The target, a DUF3310 domain-containing protein from Sutterellaceae (possibly a single domain of it): MTTDNVNHPQHYENHKIVLEPIGIIEGLPFSIANVIKYITRAHDKGSPLEDYRKAKWYYNRANRAFSHERLNSLLAPLAILRFSDNGTLRDFGRQIFNGREPWMAWTLIGNDLNRFIYALLDEHDMVPEELKEG

The starting binder, a nanobody (VHH): QVQLVESGGGLVQPGGSLRLSCAASGILLIVSIVGWYRQAPGKQRELVARSGVLGTTYYADSVKGRFTISRDNDKSTVYLQMNSLKPEDTAVYYCNIREYSSTSYDKTDSWGQGTQVTVSS

Computed backbone of the complex, before any changes:
């Protein structure tokens, strides 16, 4: 039981913070935390294309900021998300903990963000001609 | 390699129900658009139902309220629950999965072999 209530949401529920996604996400760099935030929000809000584009923006920012070695250490705790009650977070955790180094899984997540964006554009038939270049 | 196998078709009386399944291998469903199409004799293949990557669904007017598309991304399986079947629903039903490139807006459609649904009056 911690005596520092300022660093924990609700004082007597704090023993479970390690298992809750918010506690793990709050320990991440801003760019990485926002990737998770916008992916989760896309499933719960009415603007999924905008949210995935924001997730991709923060994904690119994190890739500029962190080496593969640093990504491994930063992403490793996210393996606990495999046990989340939230299906989106659970899928995210499964991608990180899949038998490969976390930085490799992170690259695959970036590829999946692109596929999500393209699928959402195709669903609405709104792809501008200039974005169709390979 | 990508393979899609439909099942669950058959002969049913009007007003009956069937549940079609499409087992996909070699495809990551969570980032794919999935759908069911059908083709009746002498007609063009038509979209019946589609499920987008975040669960948004689309239905042909002729099946709306009677058919339900669903998917289980973890099991790589797509379903079509067909209720209140009518003779005009008789067709070969095809599973479709559309994948996207990771680097450009390019798409690839994969199709199953089809499963026959016959609604006999």
């Amino acid at each position: 039981m911690t005596t520092d209530n300022v660093n924990h949401p609700q004082h007597y529920e704090n023993h479970k913070i390690v298992l809750e996604p918010i506690g793990i996400i709050e320990g991440l760099p801003f760019s990485i935390a926002n990737v998770i935030k916008y992916i989760t929000r896309a499933h719960d809000k009415g603007s999924p294309l905008e949210d995935y584009r924001k997730a991709k923006w923060y994904y690119n920012r994190a890739n500029r900021a962190f080496s593969h070695e640093r990504l491994n250490s930063l992403l490793a705790p996210l393996a606990i998300l495999r046990f989340s009650d939230n299906g989106t977070l659970r899928d995210f955790g499964r991608q990180i903990f899949n038998g490969r180094e976390p930085w490799m899984a992170w690259t695959l997540i970036g590829n999946d963000l692109n596929r999500f964006i393209y699928a959402l554009l195709d669903e609405h038939d709104m792809v501008p001609e200039e974005l169709k270049e390979g | 390699q990508v393979q899609l196998v439909e099942s669950g078709g058959g002969l049913v009386q009007p007003g009956g129900s069937l549940r079609l399944s499409c087992a996909a291998s070699g495809i990551l469903l969570i980032v794919s658009i999935v759908g069911w199409y059908r083709q009746a004799p002498g007609k063009q293949r038509e979209l019946v139902a589609r499920s987008g990557v975040l669960g948004t669904t689309y239905y042909a007017d002729s099946v709306k309220g009677r058919f339900t598309i669903s998917r289980d991304n973890d099991k790589s399986t797509v379903y079509l629950q067909m209720n209140s079947l009518k003779p005009e629903d008789t067709a070969v039903y095809y599973c479709n999965i559309r994948e996207y490139s990771s680097t450009s807006y390019d798409k690839t459609d994969s199709w199953g072999q089809g499963t026959q649904v016959t609604v006999s009056s």

The site was mostly helical, centred on target residues N111 to E123, with H43, P48 and D91 nearby. All three CDR loops of the nanobody reached it. Numbering is sequential along each chain and follows no antibody scheme. All structures and outcomes were computed, and none was measured at the bench. Each round made substitutions in the nanobody and was compared with the best design so far.

## Round 1: Y105Q

Y105, in CDR3, lay against the target's Y118 and D122. Y105Q left predicted affinity about the same and was not kept. Glutamine still reached Y118, suggesting that the lost packing on D122 mattered little.

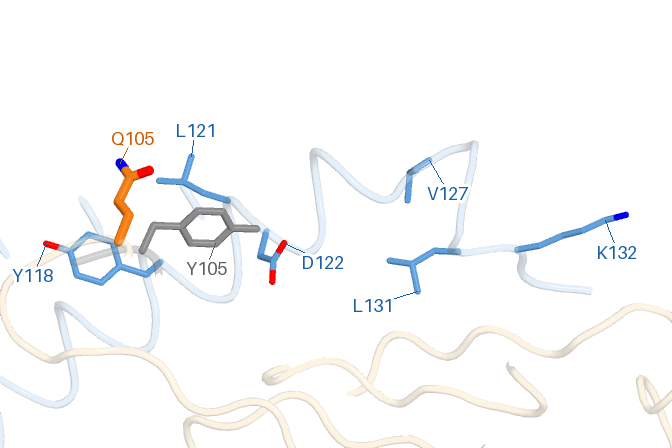
Y105Q, with the old side chain gray, the new one orange and target residues, including Y118 and D122, blue. Only one of the repeated predictions is pictured each time, with dashes for its possible hydrogen bonds; only those that persist from model to model count as bonds in the text.

## Round 2: Y58W

Y58W enlarged a CDR2 residue that had no persistent contact with the target. The score hardly distinguished it from the starting design, which stayed. Tryptophan found no lasting partner either.

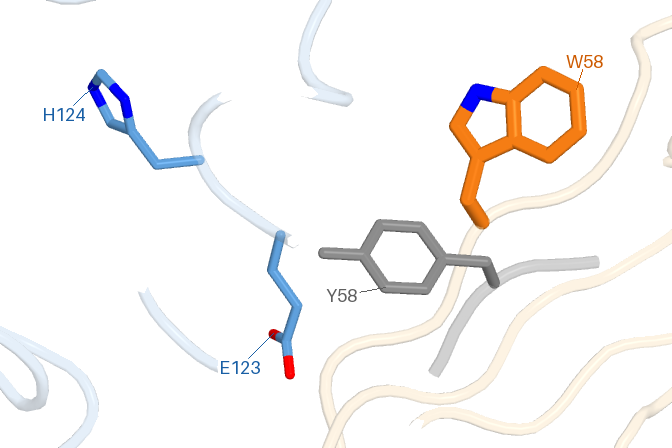
Y58W with target residues E123 and H124.

## Round 3: G52S+S101P

G52 in CDR2 only grazed the target's E123, as S101 in CDR3 did R115 and Y118. G52S+S101P was about as likely to bind, by the model, and was set aside. Both new residues remained marginal, and the nanobody's K107 lost its packing on target D122 at no evident net cost.

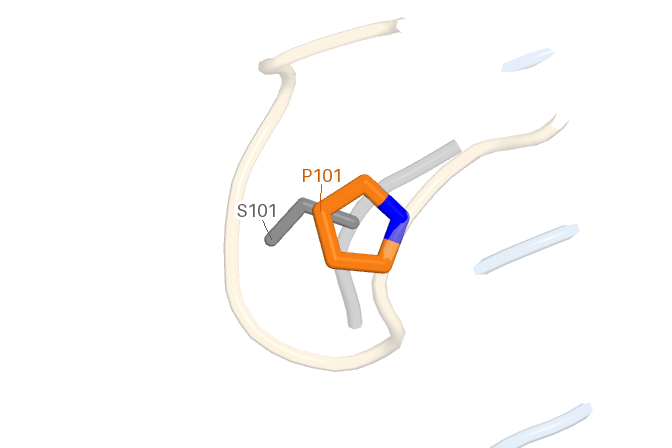
S101P, with no target residue near enough to be drawn.

## Round 4: I30L+L54A

I30 in CDR1 brushed the target's D91 and F116, while L54 in CDR2 nestled among target residues A42, H43, P48, Y52, F116 and L120. I30L+L54A was a far better predicted binder and became the best design so far.

A54 retained only P48, but the nanobody shifted. L30 settled against target G87, T88 and F116, and framework D74, which had started near the like-charged target D91, formed a salt bridge with target R90. Trimming residue 54 may have allowed a better seating, though either substitution could have been responsible.

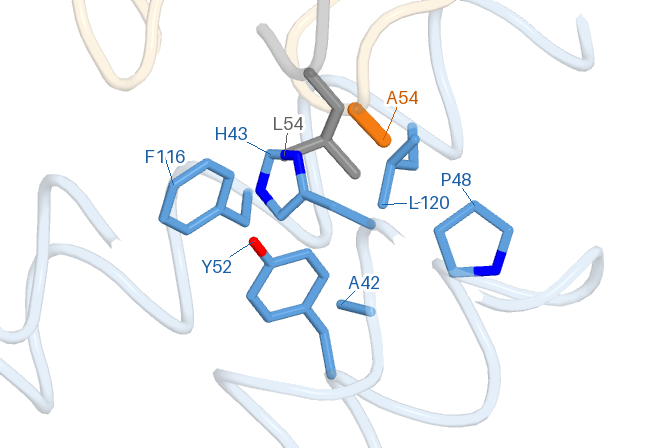
L54A with target residues including H43, P48, Y52 and F116.

## Round 5: T56S+K107Y

T56 in CDR2 hydrogen-bonded to the target's E123, and K107 in CDR3 lay against D122 in a salt bridge. With T56S+K107Y, predicted affinity decreased sharply, and both were dropped.

Serine preserved the hydrogen bond, but tyrosine scarcely reached D122. The nanobody also moved, taking L30 off target G87 and T88. The lost charge pair seemed the likelier cause, although it was not tested alone.

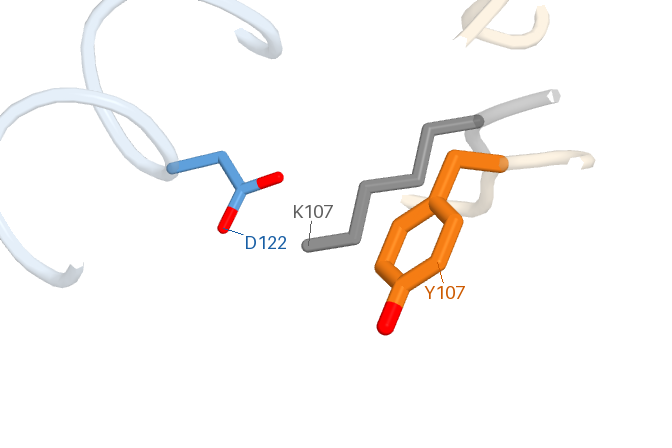
K107Y with the target's D122.

## Round 6: R50H+R98Q

R50 in CDR2 rested on the target's M126, and R98 in CDR3 made another salt bridge to D122. R50H+R98Q was far less likely to bind, by the model, and was discarded.

The nanobody could no longer be placed reliably, leaving no contacts to interpret. Removing two positive charges near an acidic stretch of the target was a plausible cause.

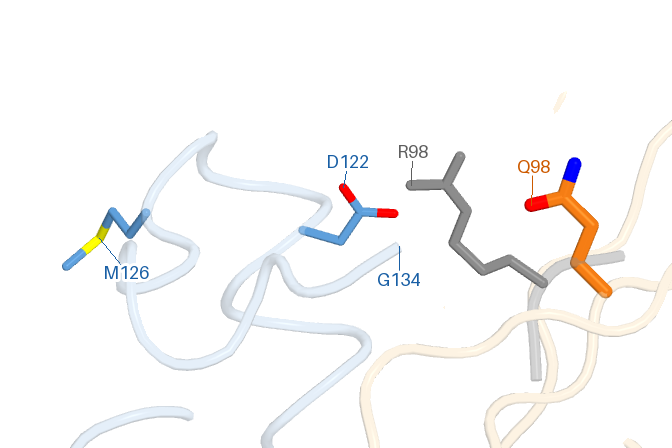
R98Q with target residues D122, M126 and G134.

## Round 7: S104P

S104 in CDR3 made only glancing contact with the target's Y118. S104P was predicted to destabilize the complex greatly, so serine stayed.

Proline itself packed against Y118, but its neighbour Y105 lost that contact, S102 lost its backbone hydrogen bond to target N114, and L30 left target T88. Proline restricts the backbone, and probably bent the loop out of a shape its neighbours needed.

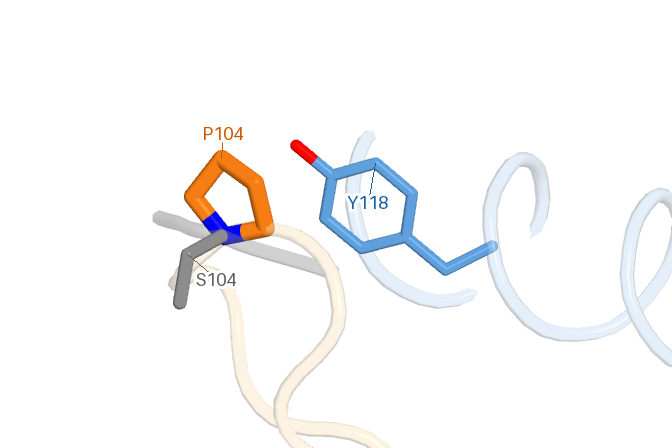
S104P with the target's Y118.

## Round 8: L28R

L28 in CDR1 sat just within reach of the target's D112. Predicted affinity increased with L28R, which was carried forward.

Arginine formed salt bridges to both D91 and D112 on the target. Its long side chain and broad, positive guanidinium group apparently suited two carboxylates to which leucine could offer little.

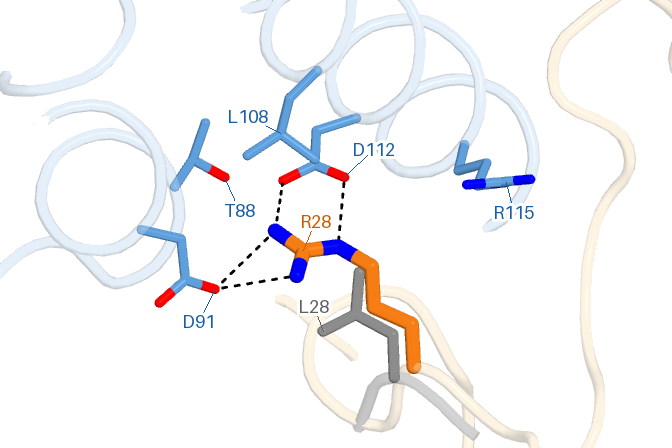
L28R with target residues including D91, D112 and R115.

## Round 9: G52R+T56L

In the best design so far, G52 and T56 both only skimmed the target's E123. G52R+T56L was far inferior by the score and was rejected.

R52 pressed against E123 without forming a salt bridge, L56 had no stable partner, and the nanobody's I33 came off target A119. Crowding where glycine had been, or a nonpolar residue near the glutamate, may have been to blame.

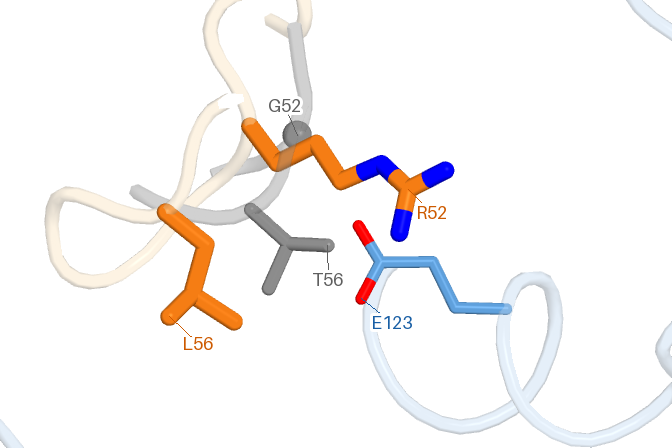
G52R+T56L with the target's E123.

## Round 10: V53Y+S102K

V53 in CDR2 sat on the target's F116, A119 and L120, with a backbone hydrogen bond to E123. S102 touched target N111 and R115, with a backbone hydrogen bond to N114. V53Y+S102K made a much poorer predicted binder and was not kept.

K102 retained serine's contacts, whereas Y53 kept the packing but lost the hydrogen bond. The nanobody's L30 and Y100 also left target F116 and R115, respectively. The ring may have been too bulky, though lysine's charge near R115 could have contributed.

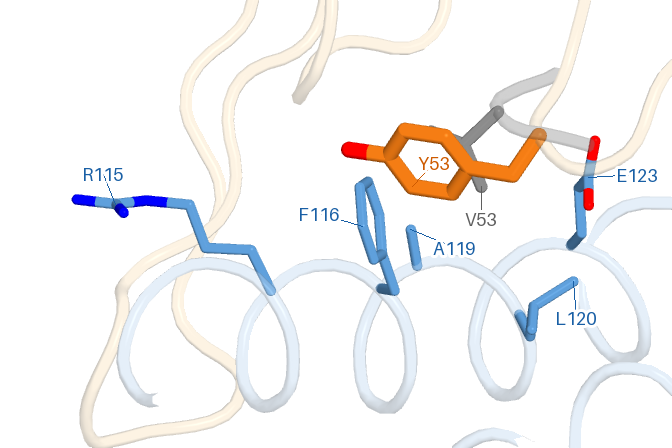
V53Y with target residues including F116, A119, L120 and E123.

## Round 11: R28L+A54L

R28L+A54L restored two original leucines, where R28 bridged the target's D91 and D112 and A54 touched P48. The variant was less likely to bind, by the model, so R28 and A54 remained.

L54 regained most of its former contacts, but both salt bridges vanished and the nanobody's I33 left target M126. Given round 8, losing arginine could account for the decline, and the extra packing evidently did not compensate.

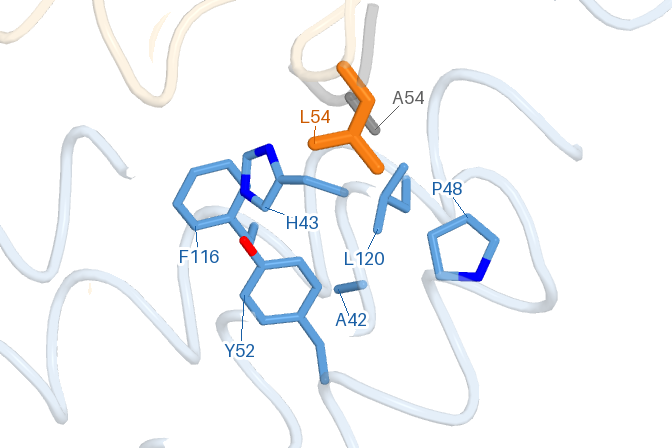
A54L with target residues including H43, P48, F116 and L120.

## Round 12: Y100D+S104A

Y100 in CDR3 lay along the target's R115, Y118, A119 and D122, with a hydrogen bond to D122 and a backbone one to R115. S104 merely brushed Y118. Y100D+S104A decreased predicted affinity steeply and was abandoned.

No dependable arrangement of the complex emerged. Aspartate was the likelier culprit, since it removed the ring and would have brought a negative charge near D122.

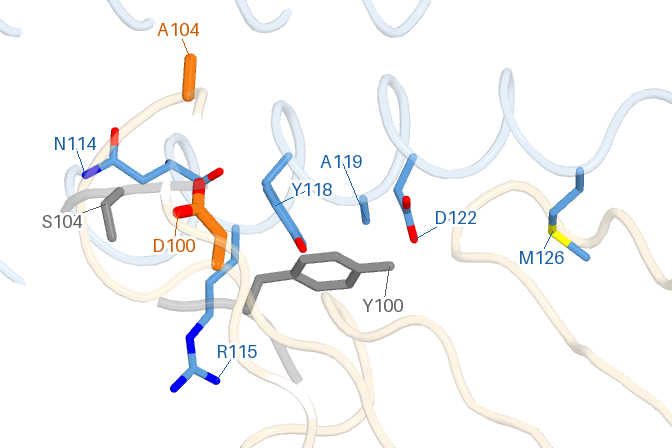
Y100D+S104A with target residues including R115, Y118 and D122.

## Round 13: V53L

V53L added one carbon to the side chain resting on the target's F116, A119 and L120. It was inferior by the score, and valine stayed.

Leucine held the backbone hydrogen bond to target E123 but lost L120, and the nanobody's R28 came near the positive target R115. Together with round 10, this suggested that the hydrophobic patch suited a compact side chain.

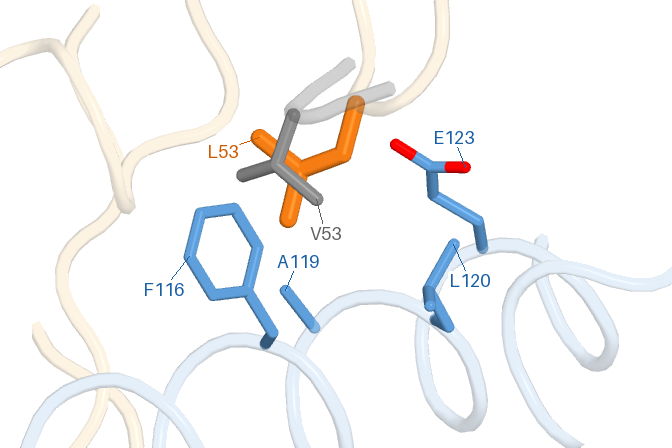
V53L with target residues F116, A119, L120 and E123.

## Round 14: V31L+Y100W

V31 in CDR1 contacted the target's D112, R115 and F116, while Y100 spanned the target helix from R115 to D122. V31L+Y100W was predicted to destabilize the complex and was dropped.

L31 kept valine's partners. W100 lost the hydrogen bond to D122 and the packing on R115. The nanobody's Y105 gained a hydrogen bond to D122, while K107 stopped packing there. Tryptophan probably fitted less well, though leucine may have shared the blame.

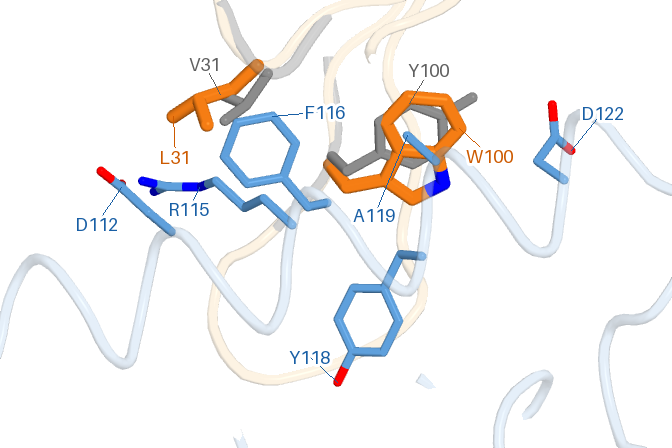
V31L+Y100W, with the old binder laid onto the new pose, and target residues including D112, R115 and D122.

## Round 15: Y100R

Y100R alone replaced the ring that lay along the target helix and hydrogen-bonded to D122. The result was a poorer predicted binder, so tyrosine was retained.

Arginine gained a salt bridge to D122 but lost the packing on target R115, and the nanobody's Y105 and K107 no longer packed against D122. With R98 and K107 already paired to that aspartate, another positive charge was probably worth less than tyrosine's fit.

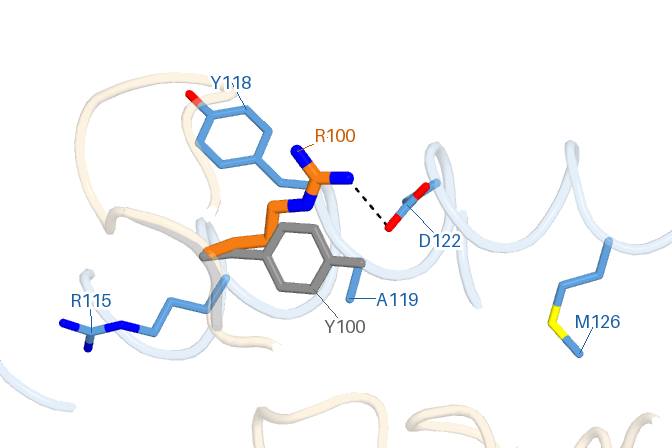
Y100R with target residues including R115, Y118 and D122.

## Round 16: V31T+S104Y

V31 lay against the target's D112, R115 and F116, and S104 was at the fringe of Y118. V31T+S104Y was superior by the score and became the best design so far.

Both new residues kept the same contacts. Elsewhere, the nanobody's T103 gained a backbone hydrogen bond to target Y118 and Y58 reached target P128, although R28 drew near the like-charged R115. Threonine, valine-sized but polar, may have suited its charged neighbours, or Y104 may have adjusted the loop. The contacts did not settle which.

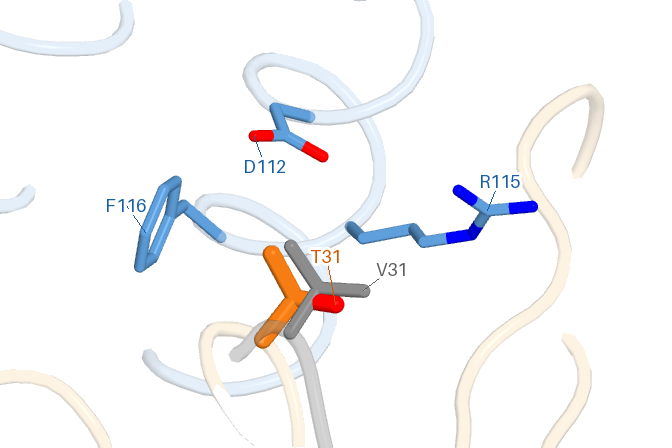
V31T with target residues D112, R115 and F116.

## Round 17: R28N+Y104S

R28 paired with the target's D91 and D112, close to R115, and Y104 only grazed Y118. Predicted affinity decreased with R28N+Y104S, and neither was adopted.

Short, neutral asparagine avoided the like charge but lost both salt bridges, a likely cost. The new contacts of Y58 and T103 also disappeared despite T31 remaining, hinting that Y104 had supported them indirectly.

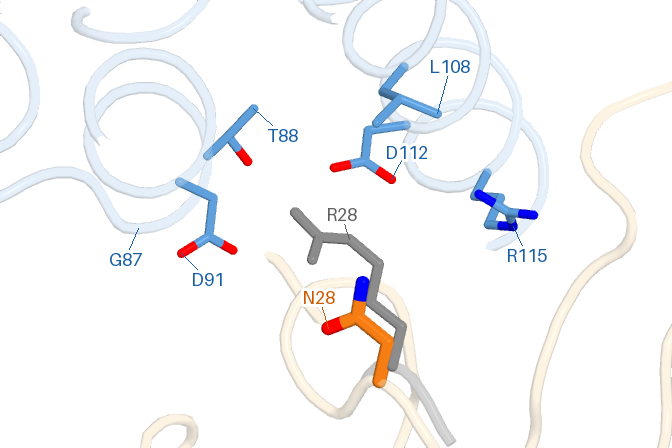
R28N with target residues including D91, D112 and R115.

## Round 18: R28K+Y100D

R28K+Y100D replaced the arginine bridging target D91 and D112 and the tyrosine lying between target R115 and D122. By the model, this variant was far less likely to bind, and it was discarded.

As in round 12, the nanobody had no trustworthy placement. The shared Y100D was the probable cause, so whether lysine could serve at position 28 remained open.

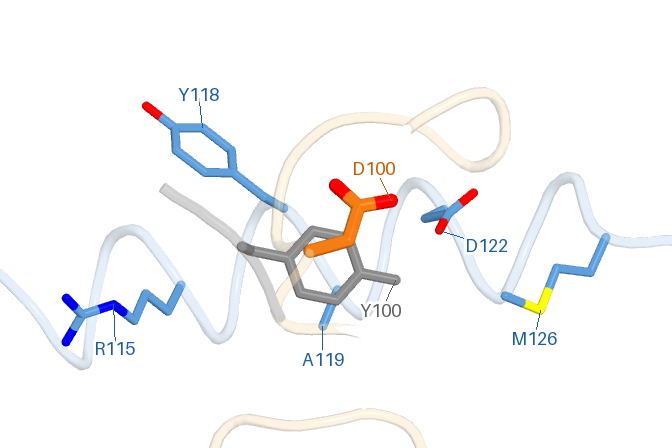
Y100D, with the variant laid onto the earlier design's pose, and target residues including R115, Y118 and D122.

## What this target wants from a binder

The best design overall came from round 16. It carried L28R+I30L+V31T+L54A+S104Y and was a far better predicted binder than the start, with a confidently modelled interface.

Its sequence: QVQLVESGGGLVQPGGSLRLSCAASGIRLLTSIVGWYRQAPGKQRELVARSGVAGTTYYADSVKGRFTISRDNDKSTVYLQMNSLKPEDTAVYYCNIREYSSTYYDKTDSWGQGTQVTVSS

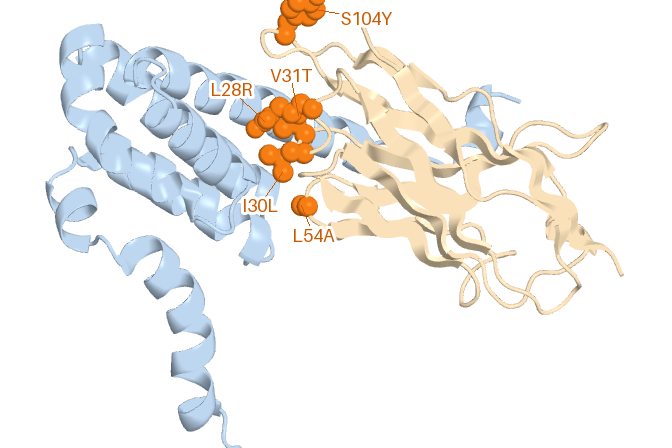
The whole final complex, with the target pale blue, the nanobody pale orange and side chains that differ from the start as orange spheres.

The predictions favored a binder that covered the target helix around F116, Y118 and A119 and paired with the surrounding charges. Tyrosine at nanobody position 100 supplied both a ring along that helix and a hydrogen bond to target D122, and every variant replacing it fared worse. Positive side chains were favored at 28, facing target D91 and D112, and apparently at 98 and 107, facing D122. Framework D74 complemented target R90.

Around target F116, fit seemed to matter more than bulk. Valine was preferred at nanobody position 53, and leucine at 30 with alanine at 54 was favored as a pair, as was threonine at 31 with the more peripheral tyrosine at 104. Positions 58 and 105 tolerated the substitutions tried.

The predictions argued against aspartate at 100, larger side chains at 53, proline at 104, arginine at 52 combined with leucine at 56, and removing the positive charges that faced the target's aspartates. An added contact tended not to pay when neighbouring residues lost their own.